# Mutating a nanobody against an ABM domain protein

The target was an ABM domain-containing protein from Actinomycetota.

Target sequence: MKVGMIAHHYPHASHRKEFVARVHQVAEVFRSTPGCLSAECWQTDDAVTSIVQWESEEAFAASLVAVQAAGLDLAYDEREVRPREIIRLTAA

Starting nanobody, numbered sequentially along the chain: QLQLVESGGGLVQAGGSMRLSCAASGTISNYIVGWHRQAPGKQRELVAKILYGATYYDDSVKGRFTISRDNTKNTVYLQMNSLKVEDTAVYYCAAIETDTFPGEYWGQGTQVTVSS

All structures and binding effects described here were predicted by computation rather than measured.

## 1. D99Y/F101Y/P102D

In the binder's CDR3, D99 formed a salt bridge with target R88, F101 lay against target P83, and P102 had no steady contact. The predicted binding verdict on D99Y/F101Y/P102D: worsened.

The mutant could not be placed reliably on the target, so no contacts explained the loss. The starting design remained the parent.

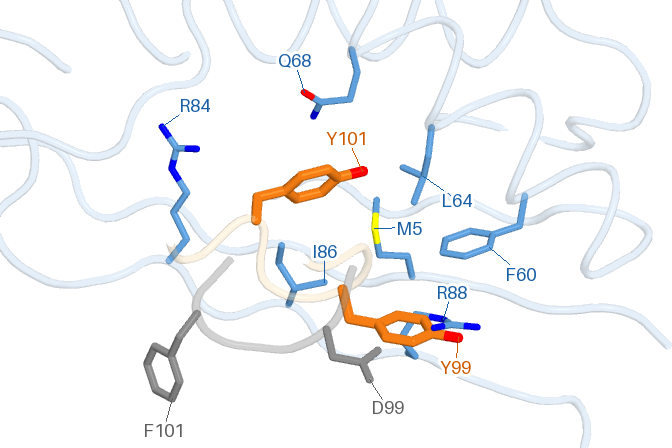
F101Y and D99Y overlaid on the parent's pose near target M5, F60, L64, I86 and R88, with old side chains gray, new ones orange and target residues blue. These views use one predicted model apiece and draw its polar contacts as dashes; the text goes by what most predictions agree on, which may be fewer bonds.

## 2. T55R/D99R/T100S

T55 in CDR2 grazed target V65, while in CDR3 D99 paired with target R88 and T100 brushed target I86. I'd call T55R/D99R/T100S a heavy loser for predicted binding.

No dependable pose emerged, and the mutant was dropped. The added positive charge may have suited this parent poorly, but neither arginine could be blamed individually.

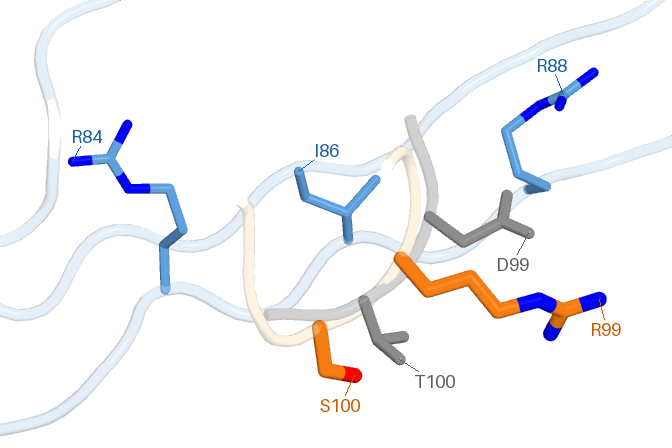
D99R and T100S with target R84, I86 and R88.

## 3. I96F/P102D

Both mutations fell in CDR3, where I96 rested on target Q68 and P102 had no regular partner. Built from the starting design, I96F/P102D was predicted to be by far the stronger binder and became the parent.

F96 kept target Q68 and also reached L74 and A75, whereas D102 only grazed target Y76. Binder K49 gained a hydrogen bond to target Q68, and binder F101 met target M5. The larger ring probably covered surface that isoleucine could not reach, although neither mutation was tested alone.

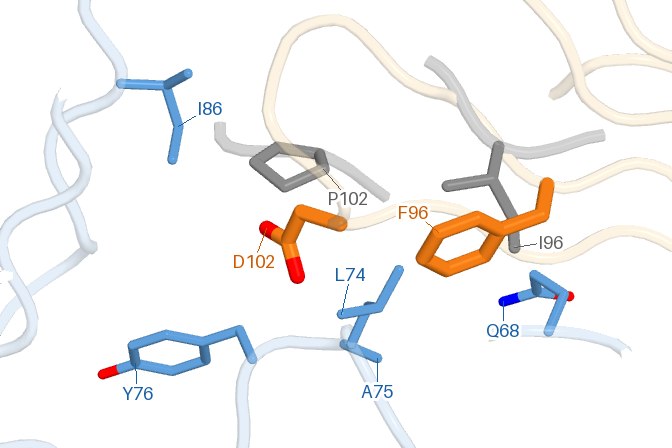
I96F and P102D with target Q68, L74, A75, Y76 and I86.

## 4. F96T/T100L/F101M

In the new parent's CDR3, F96 covered target Q68, L74 and A75, T100 skimmed target R84 and I86, and F101 sat among target M5, L64, L74 and I86. In the model, F96T/T100L/F101M seemed strongly unfavorable to binding and was not kept.

T96 hydrogen-bonded to target Q68, but L100 merely brushed target R84, and M101 touched target D73, L74 and R84 only lightly. Removing both rings likely cost more nonpolar packing than the hydrogen bond repaid.

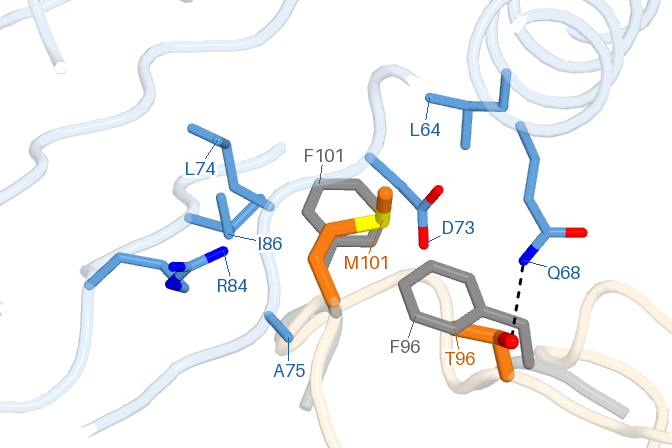
F101M and F96T with target L64, Q68, D73, L74, A75, R84 and I86.

## 5. L51F/F101M

L51 in CDR2 lay on target helix residues A61 and L64, and F101 in CDR3 contacted target M5, L64, L74 and I86. For L51F/F101M, predicted binding persisted about unchanged, and the parent stayed.

F51 added target F60 and V65, while M101 kept target L64 and I86 and made a backbone hydrogen bond to R84. Elsewhere, binder D102 gained a hydrogen bond to the backbone of target Y76, but binder D99 lost its salt bridge. These and other shifts may have cancelled out.

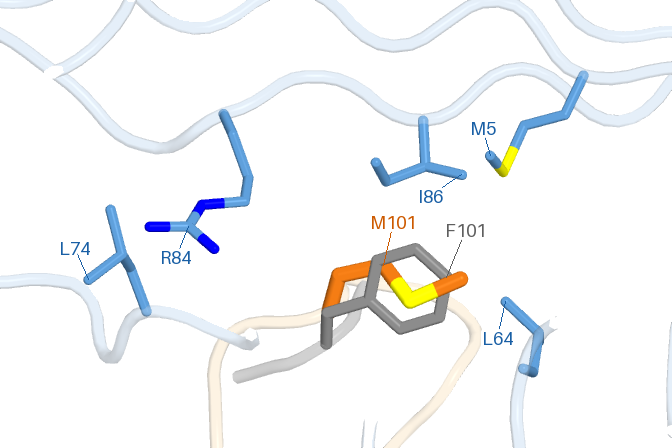
F101M with target M5, L64, L74, R84 and I86.

## 6. L51F/T100E/F101L

Binder L51 touched target A61 and L64, T100 lightly met target R84 and I86, and F101 occupied the nonpolar patch around target L64 and I86. L51F/T100E/F101L likely made a much looser binder, according to the prediction, and was discarded.

Its pose was uncertain. Since L51F had been tolerated in mutant 5, suspicion fell on the CDR3 pair, which added a charge and removed a ring.

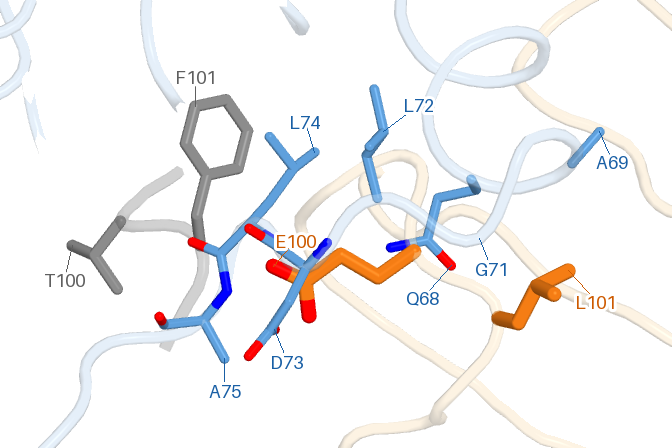
F101L and T100E overlaid on the parent's pose, with target Q68, A69 and G71 through A75.

## 7. T98A/D102S

Within CDR3, T98 leaned on target L64 and D102 grazed target Y76. The computed verdict on T98A/D102S was that binding worsened, so the parent was retained.

A98 scarcely reached target L64, and S102 brushed target Y76 and R84. The loop gained some contacts, including a backbone hydrogen bond from T100 to target R84, but F96 lost target L74 and F101 lost target M5 and I86. The smaller side chains may have let the loop settle in a way that suited its rings less well.

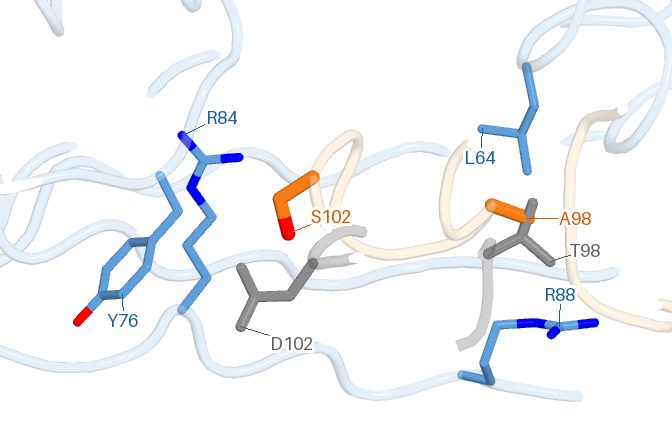
T98A and D102S with target L64, Y76, R84 and R88.

## 8. L51Y/D99R/T100S

L51 in CDR2 contacted target A61 and L64. In CDR3, D99 bridged to target R88 and T100 skimmed target R84 and I86. I'd call L51Y/D99R/T100S neutral for predicted binding, and it was not carried forward.

Y51 and S100 kept their predecessors' contacts, while R99 only grazed target I86. Binder A54 gained target V65 as binder Y52 left target F60 and A61. The salt bridge thus appeared dispensable in this setting, even though D99R/T100S had been part of the large loss in mutant 2.

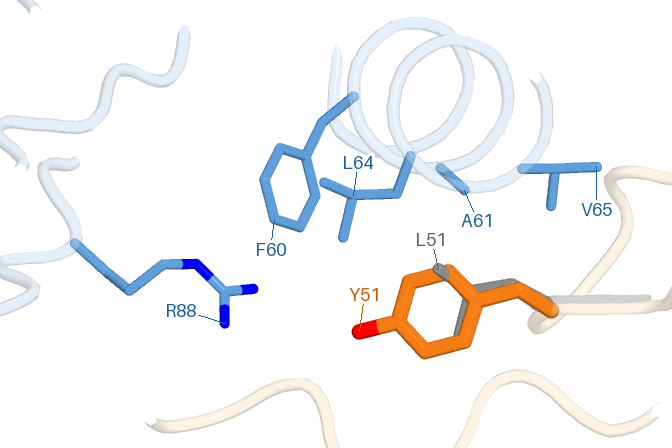
L51Y with target F60, A61, L64, V65 and R88.

## 9. Y52L/Y56V/F101S

In CDR2, Y52 rested on target F60 and A61 and Y56 on target A69, while F101 in CDR3 met target M5, L64, L74 and I86. The Y52L/Y56V/F101S mutant was modelled as a far weaker binder than its parent and was set aside.

No convincing pose was found. Replacing three aromatics with smaller residues plausibly removed too much packing, and serine would be a poor match for the nonpolar patch under F101.

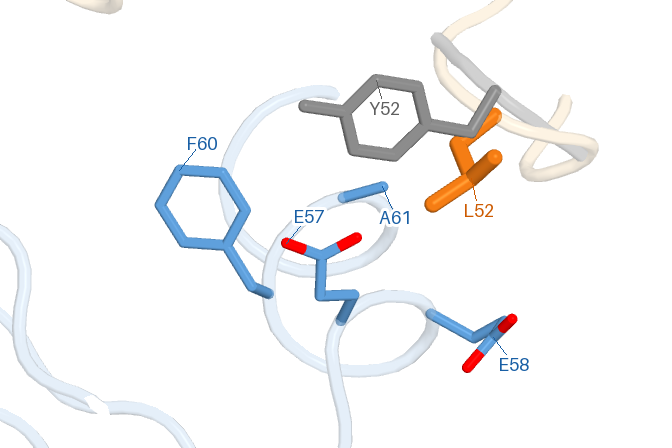
Y52L overlaid on the parent's pose, with target E57, E58, F60 and A61.

## 10. I32L/D99Y

I32 in CDR1 sat against target L64 and Q68, and D99 in CDR3 paired with target R88. Placed in the parent, I32L/D99Y seemed highly unfavorable to predicted binding and went no further.

The complex was too uncertain to explain why. Leucine's different branching might have fitted the helix badly, or tyrosine might have been awkward at binder position 99, where it had also appeared in mutant 1.

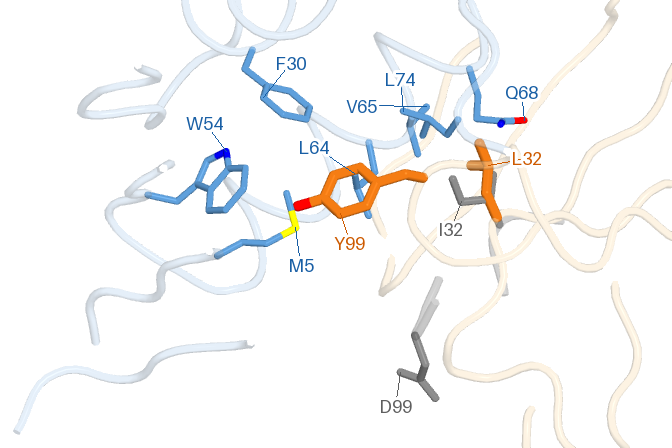
D99Y and I32L overlaid on the parent's pose, with target M5, F30, W54, L64, V65, Q68 and L74.

## 11. Y56H/F96R

Y56 in CDR2 touched target A69, and F96 in CDR3 spanned target Q68, L74 and A75. With Y56H/F96R, computed binding deteriorated relative to the parent, which was kept.

H56 still met target A69, but R96 held only target Q68. Binder K49 lost its hydrogen bond to target Q68, and binder F101 lost target M5. A flexible, charged side chain was probably a poor substitute for the ring beside the target's nonpolar loop residues, though H56 may have contributed.

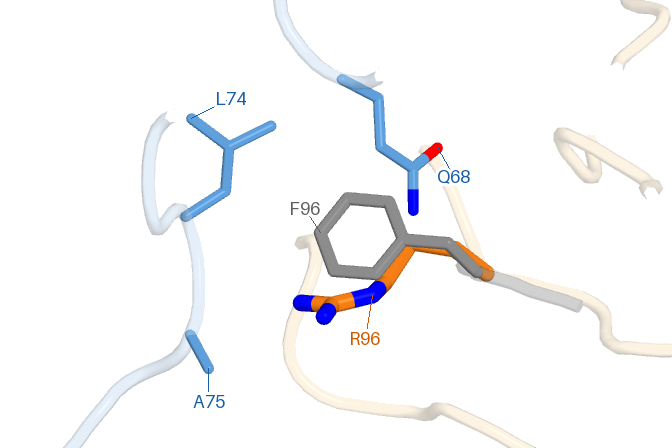
F96R with target Q68, L74 and A75.

## 12. K49S/A54S/Y56L

These CDR2 residues faced the target helix: K49 touched and hydrogen-bonded to target Q68, A54 lay on target A61 and A62, and Y56 met target A69. K49S/A54S/Y56L likely made a tighter binder, as modelled, and became the parent.

S49 only grazed target V65. S54 kept alanine's contacts and hydrogen-bonded to the backbone of target E58, and L56 covered target V65 as well as A69. Binder I32 also gained target V65, and D102 bonded to the backbone of target Y76, although F96 lost target L74. Better aliphatic packing around target V65 may have helped outweigh the lost lysine contacts.

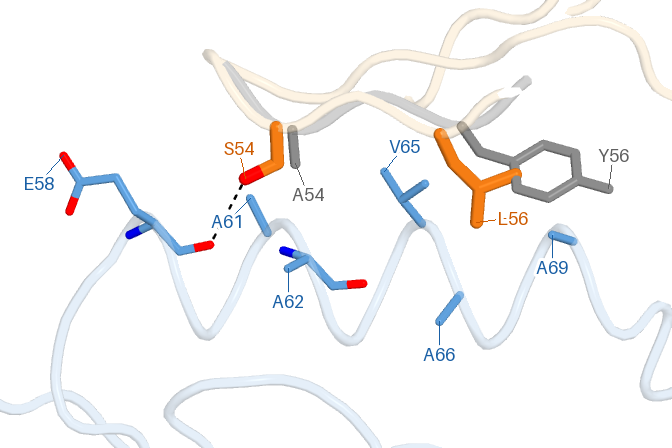
A54S and Y56L with target E58, A61, A62, V65, A66 and A69.

## 13. L51F/Y52R/S54A

Again in CDR2, L51 contacted target A61 and L64, Y52 lay on target F60 and A61, and S54 touched target A61 and A62 while bonding to the backbone of target E58. The predicted binding verdict on L51F/Y52R/S54A: improved. This mutant became the parent.

F51 extended to target F60, and R52 formed a salt bridge with target E57. A54 kept the packing without the hydrogen bond, and binder D102 lost its bond to target Y76. The ring may have taken over the old tyrosine's packing while arginine added a charge pair, but their shares were not separated.

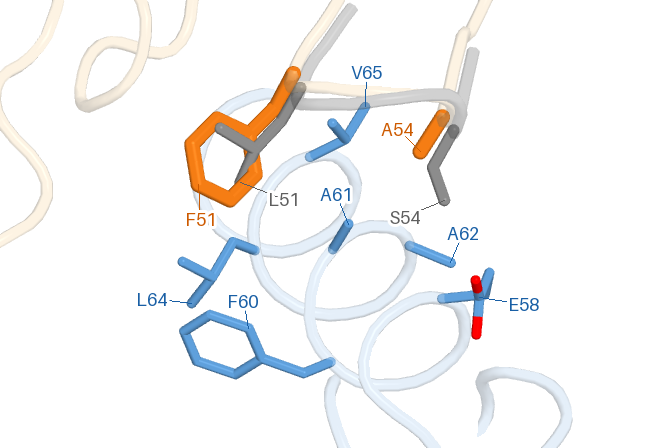
S54A and L51F with target E58, F60, A61, A62, L64 and V65.

## 14. A54L/F96S/T98Y

A54 in CDR2 sat on target A61 and A62. In CDR3, F96 rested on target Q68, and T98 touched target L64 and made a backbone hydrogen bond to target R88. I'd call A54L/F96S/T98Y a loser for predicted binding by a wide margin, and the parent stood.

The mutant had no trustworthy pose. Larger side chains at binder positions 54 and 98 may have crowded the helix, while serine at 96 gave up the ring's surface.

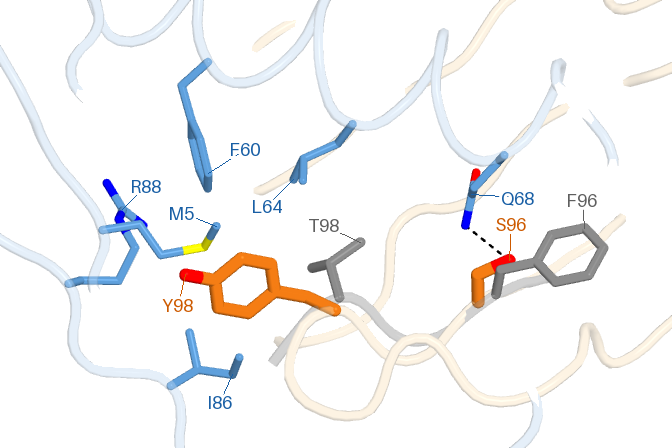
T98Y and F96S with target M5, F60, L64, Q68, I86 and R88.

## 15. S49K/F101M

S49 in CDR2 brushed target V65 and Q68, and F101 in CDR3 lay on target L64 and I86 with a backbone hydrogen bond to target R84. Built from the parent, S49K/F101M was predicted to be the weaker binder and was dropped.

K49 regained its hydrogen bond to target Q68 and pressed against Q68 and A69, but binder framework residue L46 lost target A69. M101 kept target R84 and I86 but lost L64, and binder R52 came close to the like-charged target R88. Lost packing and repulsion may have outweighed the restored bond.

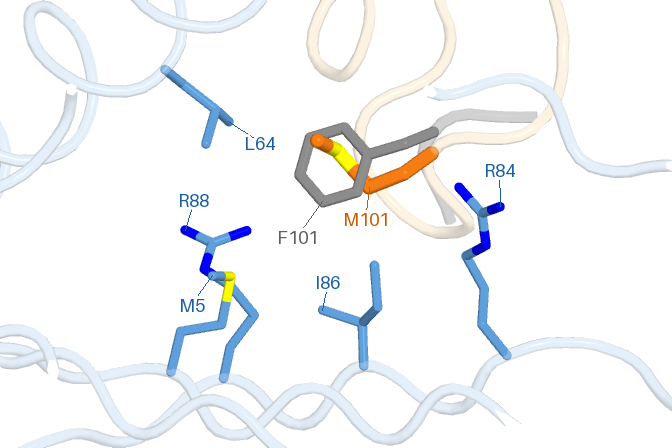
F101M with target M5, L64, R84, I86 and R88.

## 16. I32V/E104D

I32 in CDR1 contacted target L64, V65 and Q68, while E104 in CDR3 had no lasting contact. I32V/E104D seemed inconsequential for predicted binding and was not adopted.

V32 kept the same partners, and D104 touched target A75 but sat near the like-charged target D73. Binder G34 and S49 gained hydrogen bonds to target Q68, while A54 lost target A62 and F101 lost target I86. Valine probably preserved isoleucine's β-branched fit, with the other changes roughly balancing.

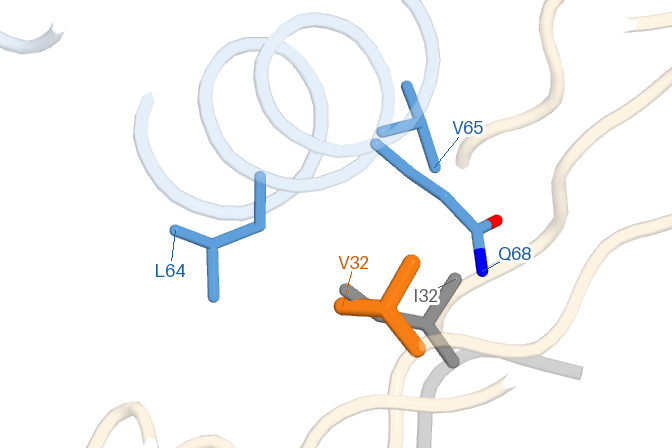
I32V with target L64, V65 and Q68.

## Final design and what the target favored

The best design was mutant 13, which carried K49S/L51F/Y52R/Y56L/I96F/P102D relative to the start. Its interface was modelled with confidence, and its predicted binding was far better than the starting nanobody's.

Final sequence: QLQLVESGGGLVQAGGSMRLSCAASGTISNYIVGWHRQAPGKQRELVASIFRGATLYDDSVKGRFTISRDNTKNTVYLQMNSLKVEDTAVYYCAAFETDTFDGEYWGQGTQVTVSS

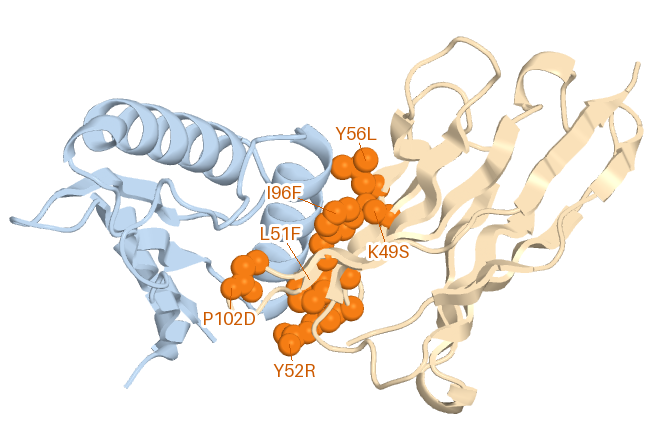
The final complex, with the target pale blue, the binder pale orange and side chains that differ from the start as orange spheres.

The predictions favored nonpolar coverage of the target helix from F60 to A69. On the binder, that meant a β-branched residue at 32, leucines at 46 and 56, phenylalanine at 51, and small residues at 49 and 54, alongside an arginine at 52 to pair with target E57. In CDR3 they favored F96 against target Q68, T98 against target L64, and F101 across target L64 and I86. Binder T98 and F101 also made backbone hydrogen bonds to target R88 and R84, respectively, and D102 rested on target Y76.

Because mutations always came in groups, these preferences were inferences. Neither the salt bridge from binder D99 nor the hydrogen bond from binder K49 appeared essential. The predictions argued against small polar or charged residues at binder position 96, tyrosine at 98 or 99, and replacing F101, where even methionine appeared only in neutral or losing mutants.